# Fitting an antibody to a DUF951 protein

How does an antibody cover a surface where oily side chains sit among acids and bases? Burying hydrocarbon is generally favourable, but a charge stripped of water needs a partner. This site on a DUF951 domain-containing protein from Streptococcaceae poses both problems to our binder, an antibody Fv.

Target sequence: MESYDLGNFVEMKKPHACKIKSTGKHANRFEITRLGADIKLRCSNCEHEIMMSRWEFERKMKKIL

Starting design: VH: EVQLVQSGAEVKKPGSSVKVSCKASGGPVKSGSISWVRQAPGQGLEWMGVIYPTIELINYAQKFQGRVTITADESTSTAYMELSSLRSEDTAVYYCARRGLDLRTRRIELYWGQGTLVTVSS VL: NFMLTQPHSVSESPGKTVTISCTRSSGSITDYYVQWYQQRPGSAPTTVIYDDNKRASGVPDRFSGSIDSSSNSASLTISGLKTEDEADYYCQSFDASILDKVFGGGTKLTVL

This is the structural model for those sequences.
């Protein structure tokens, strides 16, 4: 499993609703903004923040960028 | 401690371009975002765009789309903003702002450059 | 598109409390984080509040940020006012429809 830390950017397996203006594709790249028992991820496109358990994050993460 | 140091003031003619630099110094530069914000004399703040260098994502404000180019060189920890087809209303102080992570404290740190005055006059 | 409306100016005496409002004209204020910036005369801005209510490093705890969904607004509250707090204050949020950061018009705080 790749190591990750606060401030790393990750690509998630599933995008969220916002669209990248230049491509029209849904954004799936997030910054890790909290790293504890729960992880917070900030969308690099719209800056919306989502939270999930560390276990859920590791299942849904595609790769460290 | 990270500091953002911007290039010096410039005087430009209408129709030309300006390229402002913003160098992060004083500590390790981490992945994050660099935004550009300008302020015309006596006016408020106006967002111009942002770059996320590590993921190569760039967003430009709608008002500046087609005239602004934002780039970064990670090897020198420097971001650049180039504004073309300058007009007198582009006279402003141009600021860079960085969102960073302090690895020791694990805190998000937000830094602003000192500003670069660009004067557009004939 | 939306606007962030701030009062043009506010004033209050040292030691008192002031609240600077930032009202979003369309869309919900709760959908995206609000930042607050302080700009003293002749200086670059500094970040005082990020992500609605978090103080930036070095900002005293007398500064606080809040969100009121019923009025669709954010607020910066400064208690125990000091003369050094005299500055322009800007709120900022995000417009997902055009992918732009939007600043409020700014509020000049005078400490009498």
């Amino acid at each position: 499993m790749e190591s990750y830390d606060l401030g790393n950017f990750v690509e998630m397996k599933k995008p969220h609703a916002c669209k990248i203006k230049s491509t029209g594709k849904h954004a799936n790249r997030f910054e890790i903004t909290r790293l504890g028992a729960d992880i917070k991820l900030r969308c690099s496109n719209c800056e919306h923040e989502i939270m999930m358990s560390r276990w859920e994050f590791e299942r849904k993460m595609k790769k460290i960028l | 401690e990270v500091q953002l140091v911007q290039s010096g003031a410039e005087v430009k003619k209408p129709g030309s371009s300006v390229k402002v630099s913003c160098k992060a110094s004083g500590g390790p530069v981490k992945s994050g975002s660099i935004s550009w914000v300008r302020q015309a004399p006596g006016q408020g703040l106006e967002w111009m765009g942002v770059i996320y260098p590590t993921i190569e994502l760039i967003n430009y404000a709608q008002k500046f789309q087609g005239r602004v180019t934002i780039t970064a060189d990670e090897s020198t920890s420097t971001a650049y903003m180039e504004l073309s087809s300058l007009r007198s209303e582009d006279t402003a102080v141009y600021y860079c702002a960085r969102r960073g992570l302090d690895l020791r404290t694990r805190r998000i740190e937000l830094y602003w450059g000192q500003g670069t005055l660009v004067t557009v006059s004939s | 598109n939306f606007m962030l409306t701030q009062p043009h100016s506010v004033s209050e005496s040292p030691g008192k409390t002031v609240t600077i409002s930032c009202t979003r004209s369309s869309g919900s204020i709760t959908d995206y984080y609000v930042q607050w910036y302080q700009q003293r005369p002749g200086s670059a801005p500094t970040t005082v509040i990020y992500d609605d209510n978090k103080r930036a490093s070095g900002v005293p705890d007398r500064f606080s940020g809040s969100i009121d969904s019923s009025s669709n607004s954010a607020s910066l509250t400064i208690s125990g006012l000091k003369t050094e707090d005299e500055a322009d204050y800007y709120c900022q949020s995000f417009d997902a429809s055009i992918l732009d950061k939007v600043f409020g018009g700014g509020t000049k705080l005078t400490v009498l």

Residues are numbered sequentially along each chain. All structures and binding changes here are computed predictions, not measurements. Each variant is built on and compared with the baseline, the best design so far, and its substitutions carry forward only where stated.

## CDR-H2 and the charged surroundings

Q: Heavy-chain I55 rests against target F9, R29 and L65, with a backbone hydrogen bond to R29. Is binding lost with I to Y at position 55?

A: Yes, predicted binding declines. No reliable arrangement of the complex emerges, so we can only infer that tyrosine's ring is too bulky here.

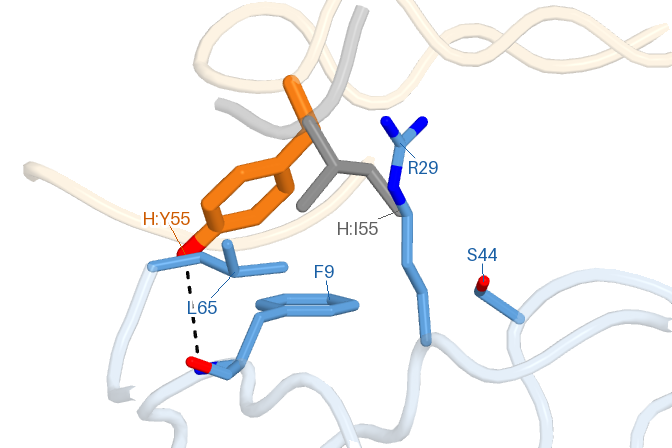
Heavy-chain I to Y at position 55, with the old side chain gray, the new one orange, and target F9, R29, S44 and L65 blue. In every panel, a dashed line is a polar contact in that particular model; a bond that most other predictions lack is treated as absent in the text.

Q: Light-chain D31 only grazes target H48. How does D to K at position 31 affect the thermodynamic favourability of binding?

A: It is predicted to be essentially unaffected. Lysine also just grazes H48, and elsewhere heavy-chain Y60 loses its backbone hydrogen bond to target K21. Position 31 is probably too peripheral for its charge to matter much.

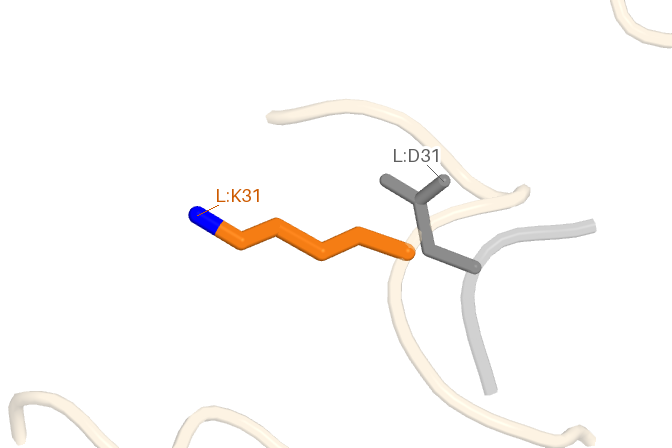
Light-chain D to K at position 31, with no target residue near enough to draw.

Q: Heavy-chain R99 forms a salt bridge with target E31 but lies near the similarly charged target R42. True or false: R to I at position 99 weakens binding.

A: False; computed binding barely shifts. The antibody repositions, and isoleucine brushes target E47. Heavy-chain contacts form with target L6, E31 and T33 while others to R29 and K21 disappear. The gains and the relieved repulsion may offset the losses, salt bridge included.

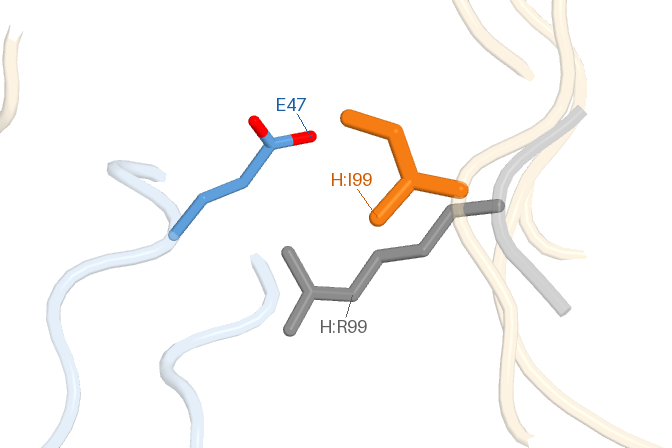
Heavy-chain R to I at position 99 near target E47, with the old binder overlaid on the new pose.

Q: Return to heavy-chain I55, nestled against target F9, R29 and L65. In your view, does I to W at position 55 make the antibody stick better?

A: No, it makes predicted binding worse, and the complex cannot be placed with confidence. Tryptophan and tyrosine together suggest limited room for large aromatic groups.

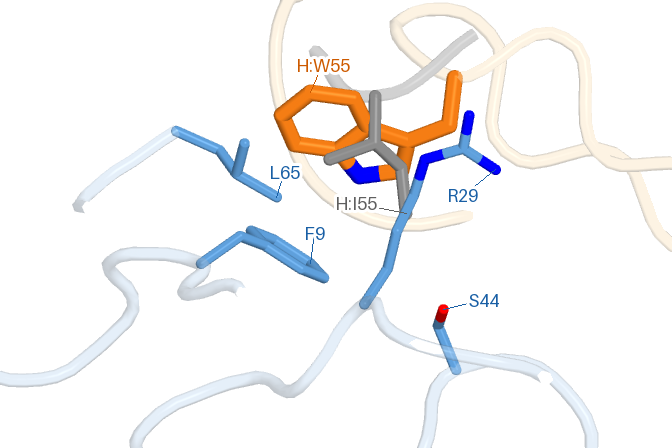
Heavy-chain I to W at position 55, with target F9, R29, S44 and L65.

Q: Heavy-chain Y52 lies against target F9 and S44, heavy-chain R106 pairs with target D5 and touches L6, and light-chain L99 leans on target K21. Is binding lost on combining heavy-chain Y to F at position 52, heavy-chain R to Y at position 106 and light-chain L to I at position 99?

A: No, it is predicted to be preserved. Each replacement keeps its packing partners. The D5 salt bridge and heavy-chain I55's hydrogen bond vanish, while the new isoleucine reaches target K19 and makes a backbone hydrogen bond to K21. These effects may cancel.

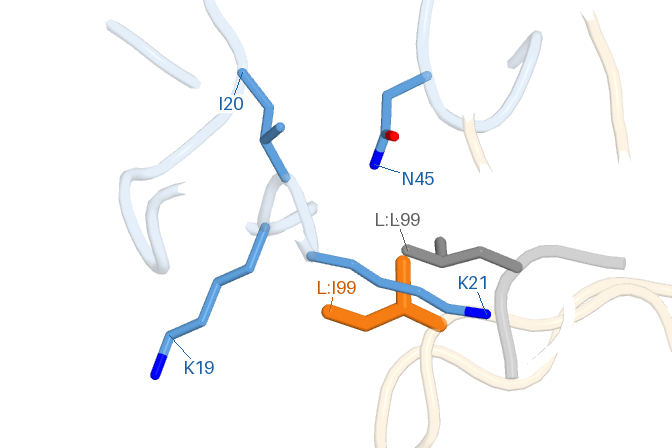
Light-chain L to I at position 99, with target K19, I20, K21 and N45.

## CDR-H1 and CDR-L1

Q: Heavy-chain G32, having no side chain, scarcely reaches target F9. What does G to V at position 32 do to the favourability of binding?

A: Computed favourability stays about level. Valine settles against target F9 and E31, so added contact alone need not bring a benefit.

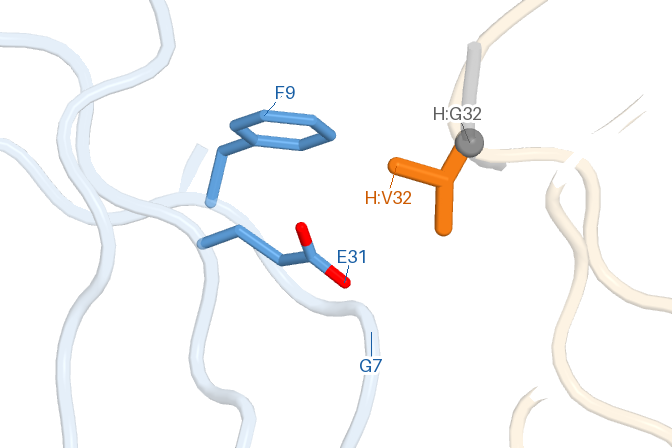
Heavy-chain G to V at position 32, with target G7, F9 and E31.

Q: Take the same glycine at the edge of target F9. True or false: heavy-chain G to T at position 32 gives a weaker binder.

A: False; predicted binding hardly moves. Threonine meets target G7, F9 and E31, while heavy-chain Y60 loses its hydrogen bond to target K21. Valine and threonine both branch next to the backbone, which might cost enough conformational freedom to cancel their packing.

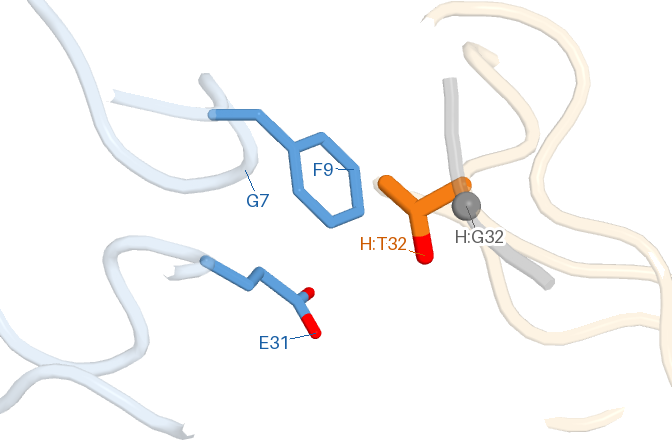
Heavy-chain G to T at position 32, with target G7, F9 and E31.

Q: Light-chain Y32 makes only glancing contact with target C46 and H48. Would you expect Y to K at position 32 to make the antibody stick better?

A: Yes, predicted binding improves greatly, and this variant becomes the baseline. Lysine lies against target E47, which loses its salt bridge to light-chain K101. Heavy-chain L57 gains contact with target N45, while heavy-chain I55 and Y60 release target L65 and K21, respectively. A flexible, positive side chain plausibly suits the acidic E47, although the modelled contact is packing rather than a salt bridge.

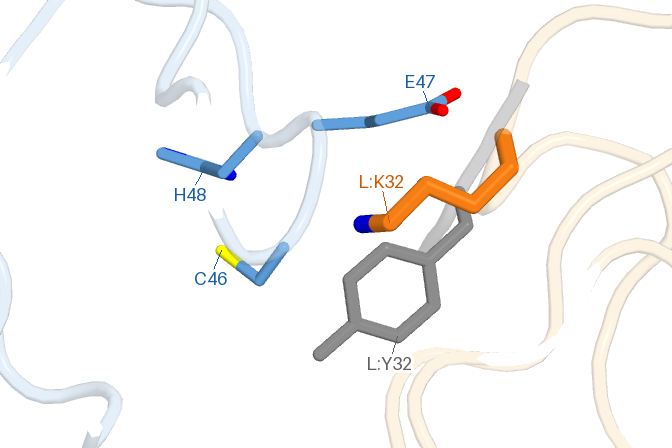
Light-chain Y to K at position 32, with target C46, E47 and H48.

## The CDR3 loops and the surface around target N45

Q: Heavy-chain N59 hydrogen-bonds to target N45. Light-chain Y33 rests on target R42 and E49, hydrogen-bonding to the latter, and light-chain D100 now only skims target K21. Is binding lost with heavy-chain N to H at position 59, light-chain Y to K at position 33 and light-chain D to G at position 100?

A: No, modelled binding holds. Histidine bonds to the N45 backbone, lysine forms a salt bridge with E49 but approaches positive target K40, and glycine makes no lasting contact. Some heavy-chain contacts with target I20 and S44 also go, so the new attraction may merely balance the costs.

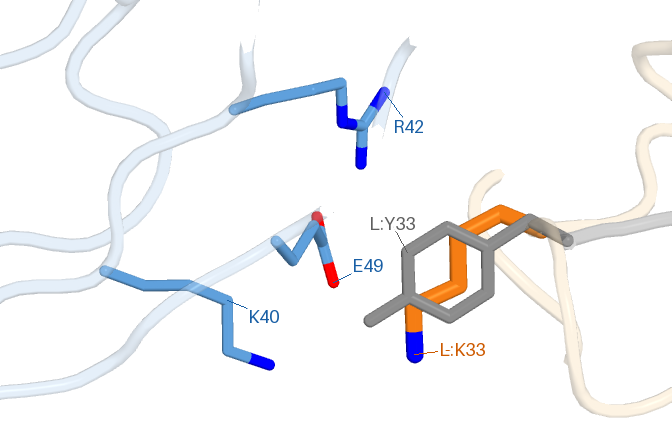
Light-chain Y to K at position 33, with target K40, R42 and E49.

Q: Consider heavy-chain N59 alone, with its hydrogen bond to target N45. How is the favourability of binding affected by N to Q at position 59?

A: It is computed to be about the same. Glutamine bonds to both the side chain and backbone of N45, while heavy-chain L57 slips off that residue. Either amide seems adequate here.

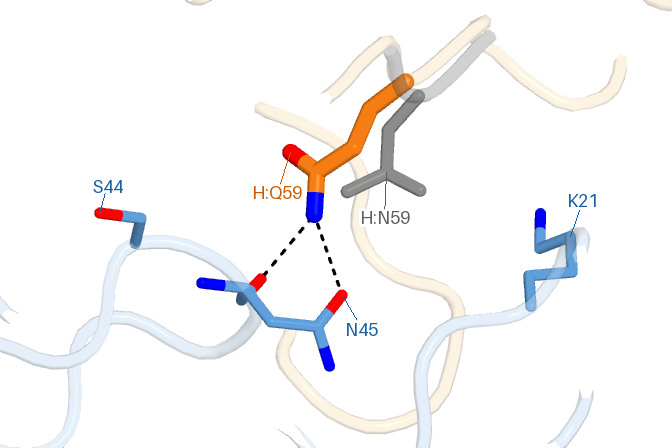
Heavy-chain N to Q at position 59, with target K21, S44 and N45.

Q: Heavy-chain L101 sits against target L6. True or false: L to I at position 101 weakens binding.

A: False; predicted binding changes little. Isoleucine touches target L6 and G7, and heavy-chain Y60 regains its bond to target K21. This oily patch apparently accepts either isomer.

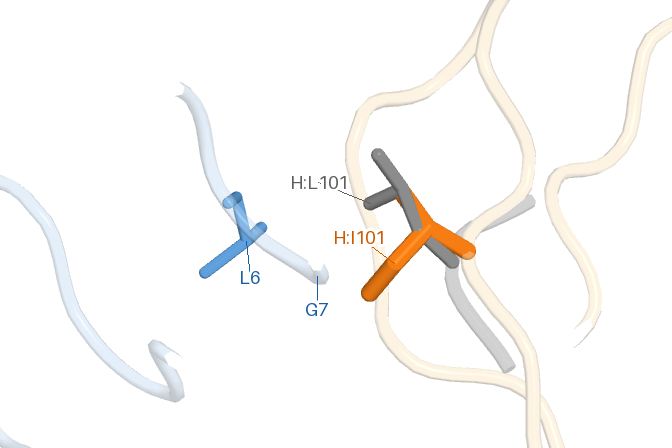
Heavy-chain L to I at position 101, with target L6 and G7.

Q: Light-chain L99 now fits against target K21, N45 and C46. Do you think L to W at position 99 makes the antibody stick better?

A: No, computed binding worsens. Tryptophan touches and hydrogen-bonds to N45 but gives up packing with K21 and C46. Other light-chain residues gain contacts with target C46 and E47, yet light-chain D51 nears the likewise negative target E49, and heavy-chain Y52 and L57 lose target S44 and I20, respectively. Since isoleucine is tolerated in an earlier combination, the likely trouble is bulk disturbing the surrounding fit.

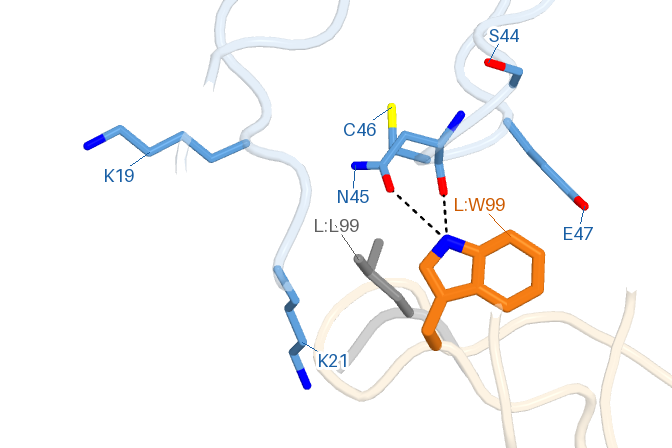
Light-chain L to W at position 99, with target K19, K21, S44, N45, C46 and E47.

Q: Light-chain I98 makes a backbone hydrogen bond to target K21. Is binding lost with I to T at position 98?

A: No, it is expected to be preserved. Threonine keeps the bond, presumably because a backbone interaction depends little on the side chain.

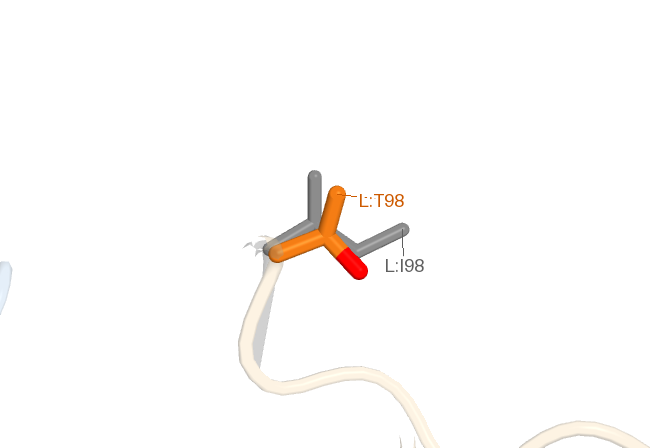
Light-chain I to T at position 98, with no target residue near enough to draw.

## The heavy-chain loops around target F9

Q: Heavy-chain K30 skirts target D5, L6 and N8, heavy-chain I55 contacts target F9 and R29, and heavy-chain R99 pairs with target E31 near R42. How does the favourability of binding respond to K to N at position 30, I to Q at position 55 and R to N at position 99 together?

A: It goes down sharply in the prediction, leaving no dependable picture of the complex. Putting a polar amide against F9 while removing the salt bridge may be costly, but no single substitution can be blamed.

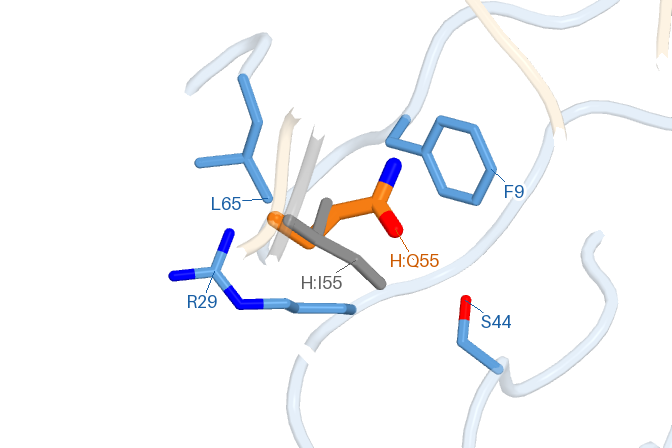
Heavy-chain I to Q at position 55, with target F9, R29, S44 and L65.

Q: Heavy-chain G32 still hardly reaches target F9. True or false: G to L at position 32 makes a weaker binder.

A: False, it is predicted to bind more strongly and becomes the baseline. Leucine covers target G7 and F9, and heavy-chain R106 gains packing with target L6. Leucine branches farther from the backbone than valine or threonine and may fit more easily. Those variants lack light-chain K32, however, so the comparison is imperfect.

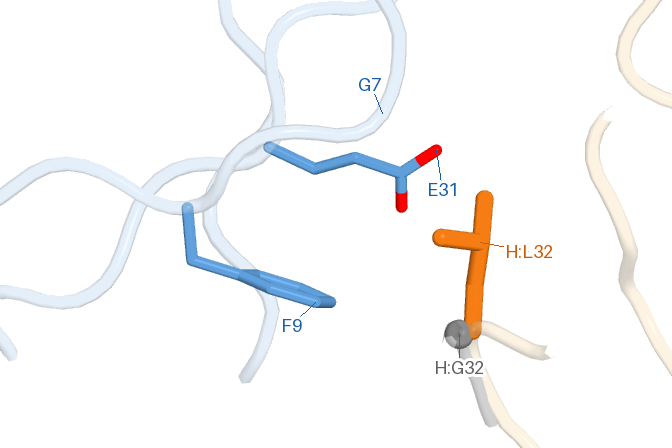
Heavy-chain G to L at position 32, with target G7, F9 and E31.

Q: Heavy-chain L57 spans target I20, S44 and N45, heavy-chain L101 touches target L6, and light-chain D100 grazes target K21. Does the antibody stick better with heavy-chain L to V at position 57, heavy-chain L to D at position 101 and light-chain D to T at position 100?

A: No, predicted binding is far worse, with no trustworthy placement of the partners. A carboxylate beside oily L6 is a reasonable suspect, as is valine's shorter reach, but this variant cannot separate the causes.

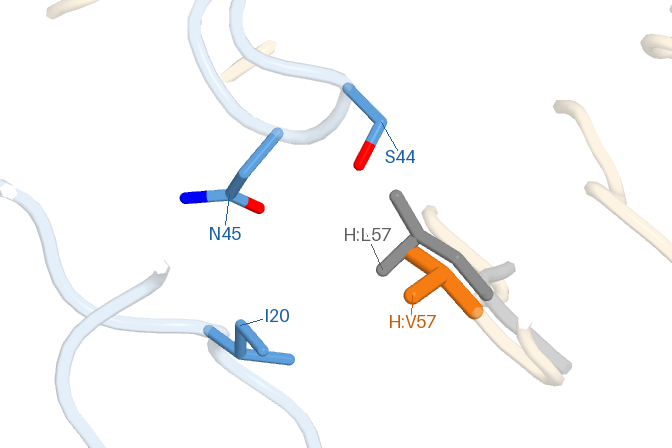
Heavy-chain L to V at position 57, with target I20, S44 and N45.

Q: Heavy-chain V29 has no consistent target contact, heavy-chain K30 now hydrogen-bonds to the backbone of target G7, and heavy-chain I55 rests on target F9 and R29. Is binding lost with V to F at position 29, K to R at position 30 and I to V at position 55?

A: No, predicted binding is gained, and all three substitutions carry forward. Phenylalanine stays off the target, arginine bonds to the backbone of target L65, and valine contacts target F9, R29 and S44, with a backbone hydrogen bond to R29. Heavy-chain T54 reaches target L65 and heavy-chain I108 reaches target L6 and G7, while heavy-chain L32 and R106 lose their packing. The loops may settle into a better joint fit, though the credit cannot be divided.

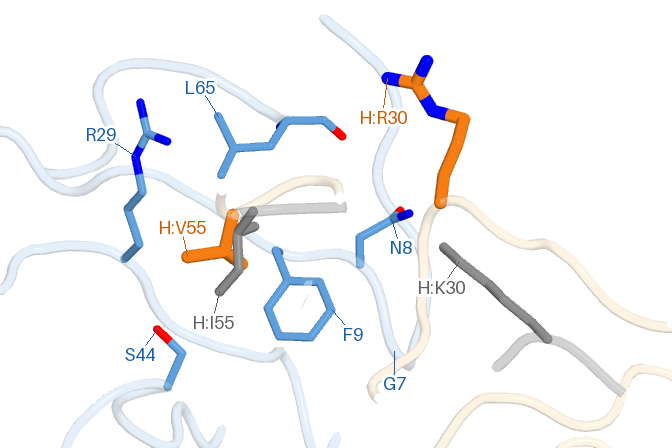
Heavy-chain I to V at position 55 and K to R at position 30, with target G7, N8, F9, R29, S44 and L65.

## The interface as a whole

The best design overall combines light-chain K32 with heavy-chain F29, R30, L32 and V55. It is predicted to bind far better than the start, with a confidently modelled interface.

Final design: VH: EVQLVQSGAEVKKPGSSVKVSCKASGGPFRSLSISWVRQAPGQGLEWMGVIYPTVELINYAQKFQGRVTITADESTSTAYMELSSLRSEDTAVYYCARRGLDLRTRRIELYWGQGTLVTVSS VL: NFMLTQPHSVSESPGKTVTISCTRSSGSITDKYVQWYQQRPGSAPTTVIYDDNKRASGVPDRFSGSIDSSSNSASLTISGLKTEDEADYYCQSFDASILDKVFGGGTKLTVL

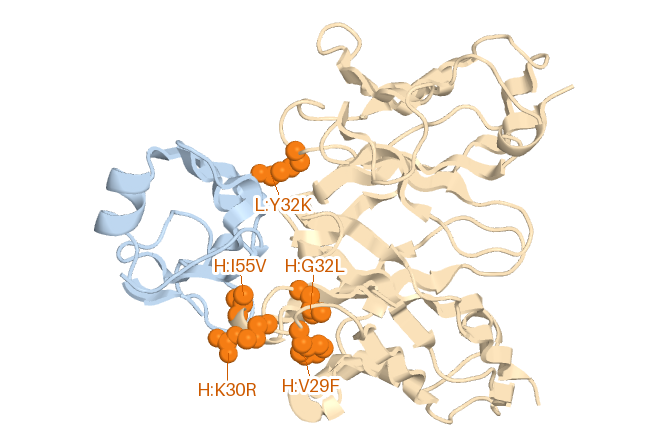
The whole final complex, with the target pale blue, the binder pale orange and side chains that differ from the start as orange spheres.

The predictions favour hydrophobic cover from the heavy chain: an aromatic ring at position 52 and a compact aliphatic residue at 55 against target F9, leucine at 57 beside target I20, and leucine or isoleucine at 101, joined by isoleucine at 108, over target L6. Heavy-chain L32 helps when introduced, although its packing does not persist. Heavy-chain F29, R30 and V55 are supported only as a set.

On the polar side, the clearest predicted preference is lysine over tyrosine at light-chain position 32, beside target E47. A hydrogen-bonding side chain at heavy-chain position 59 suits target N45, while target K21 is met by the backbone at light-chain position 98 and a medium-sized aliphatic residue at light-chain position 99.

The predictions argue against large aromatics at heavy-chain position 55 and tryptophan at light-chain position 99. More tentatively, since the evidence comes from combined substitutions, they discourage polar or charged side chains at heavy-chain positions 55 and 101, where the target presents hydrocarbon.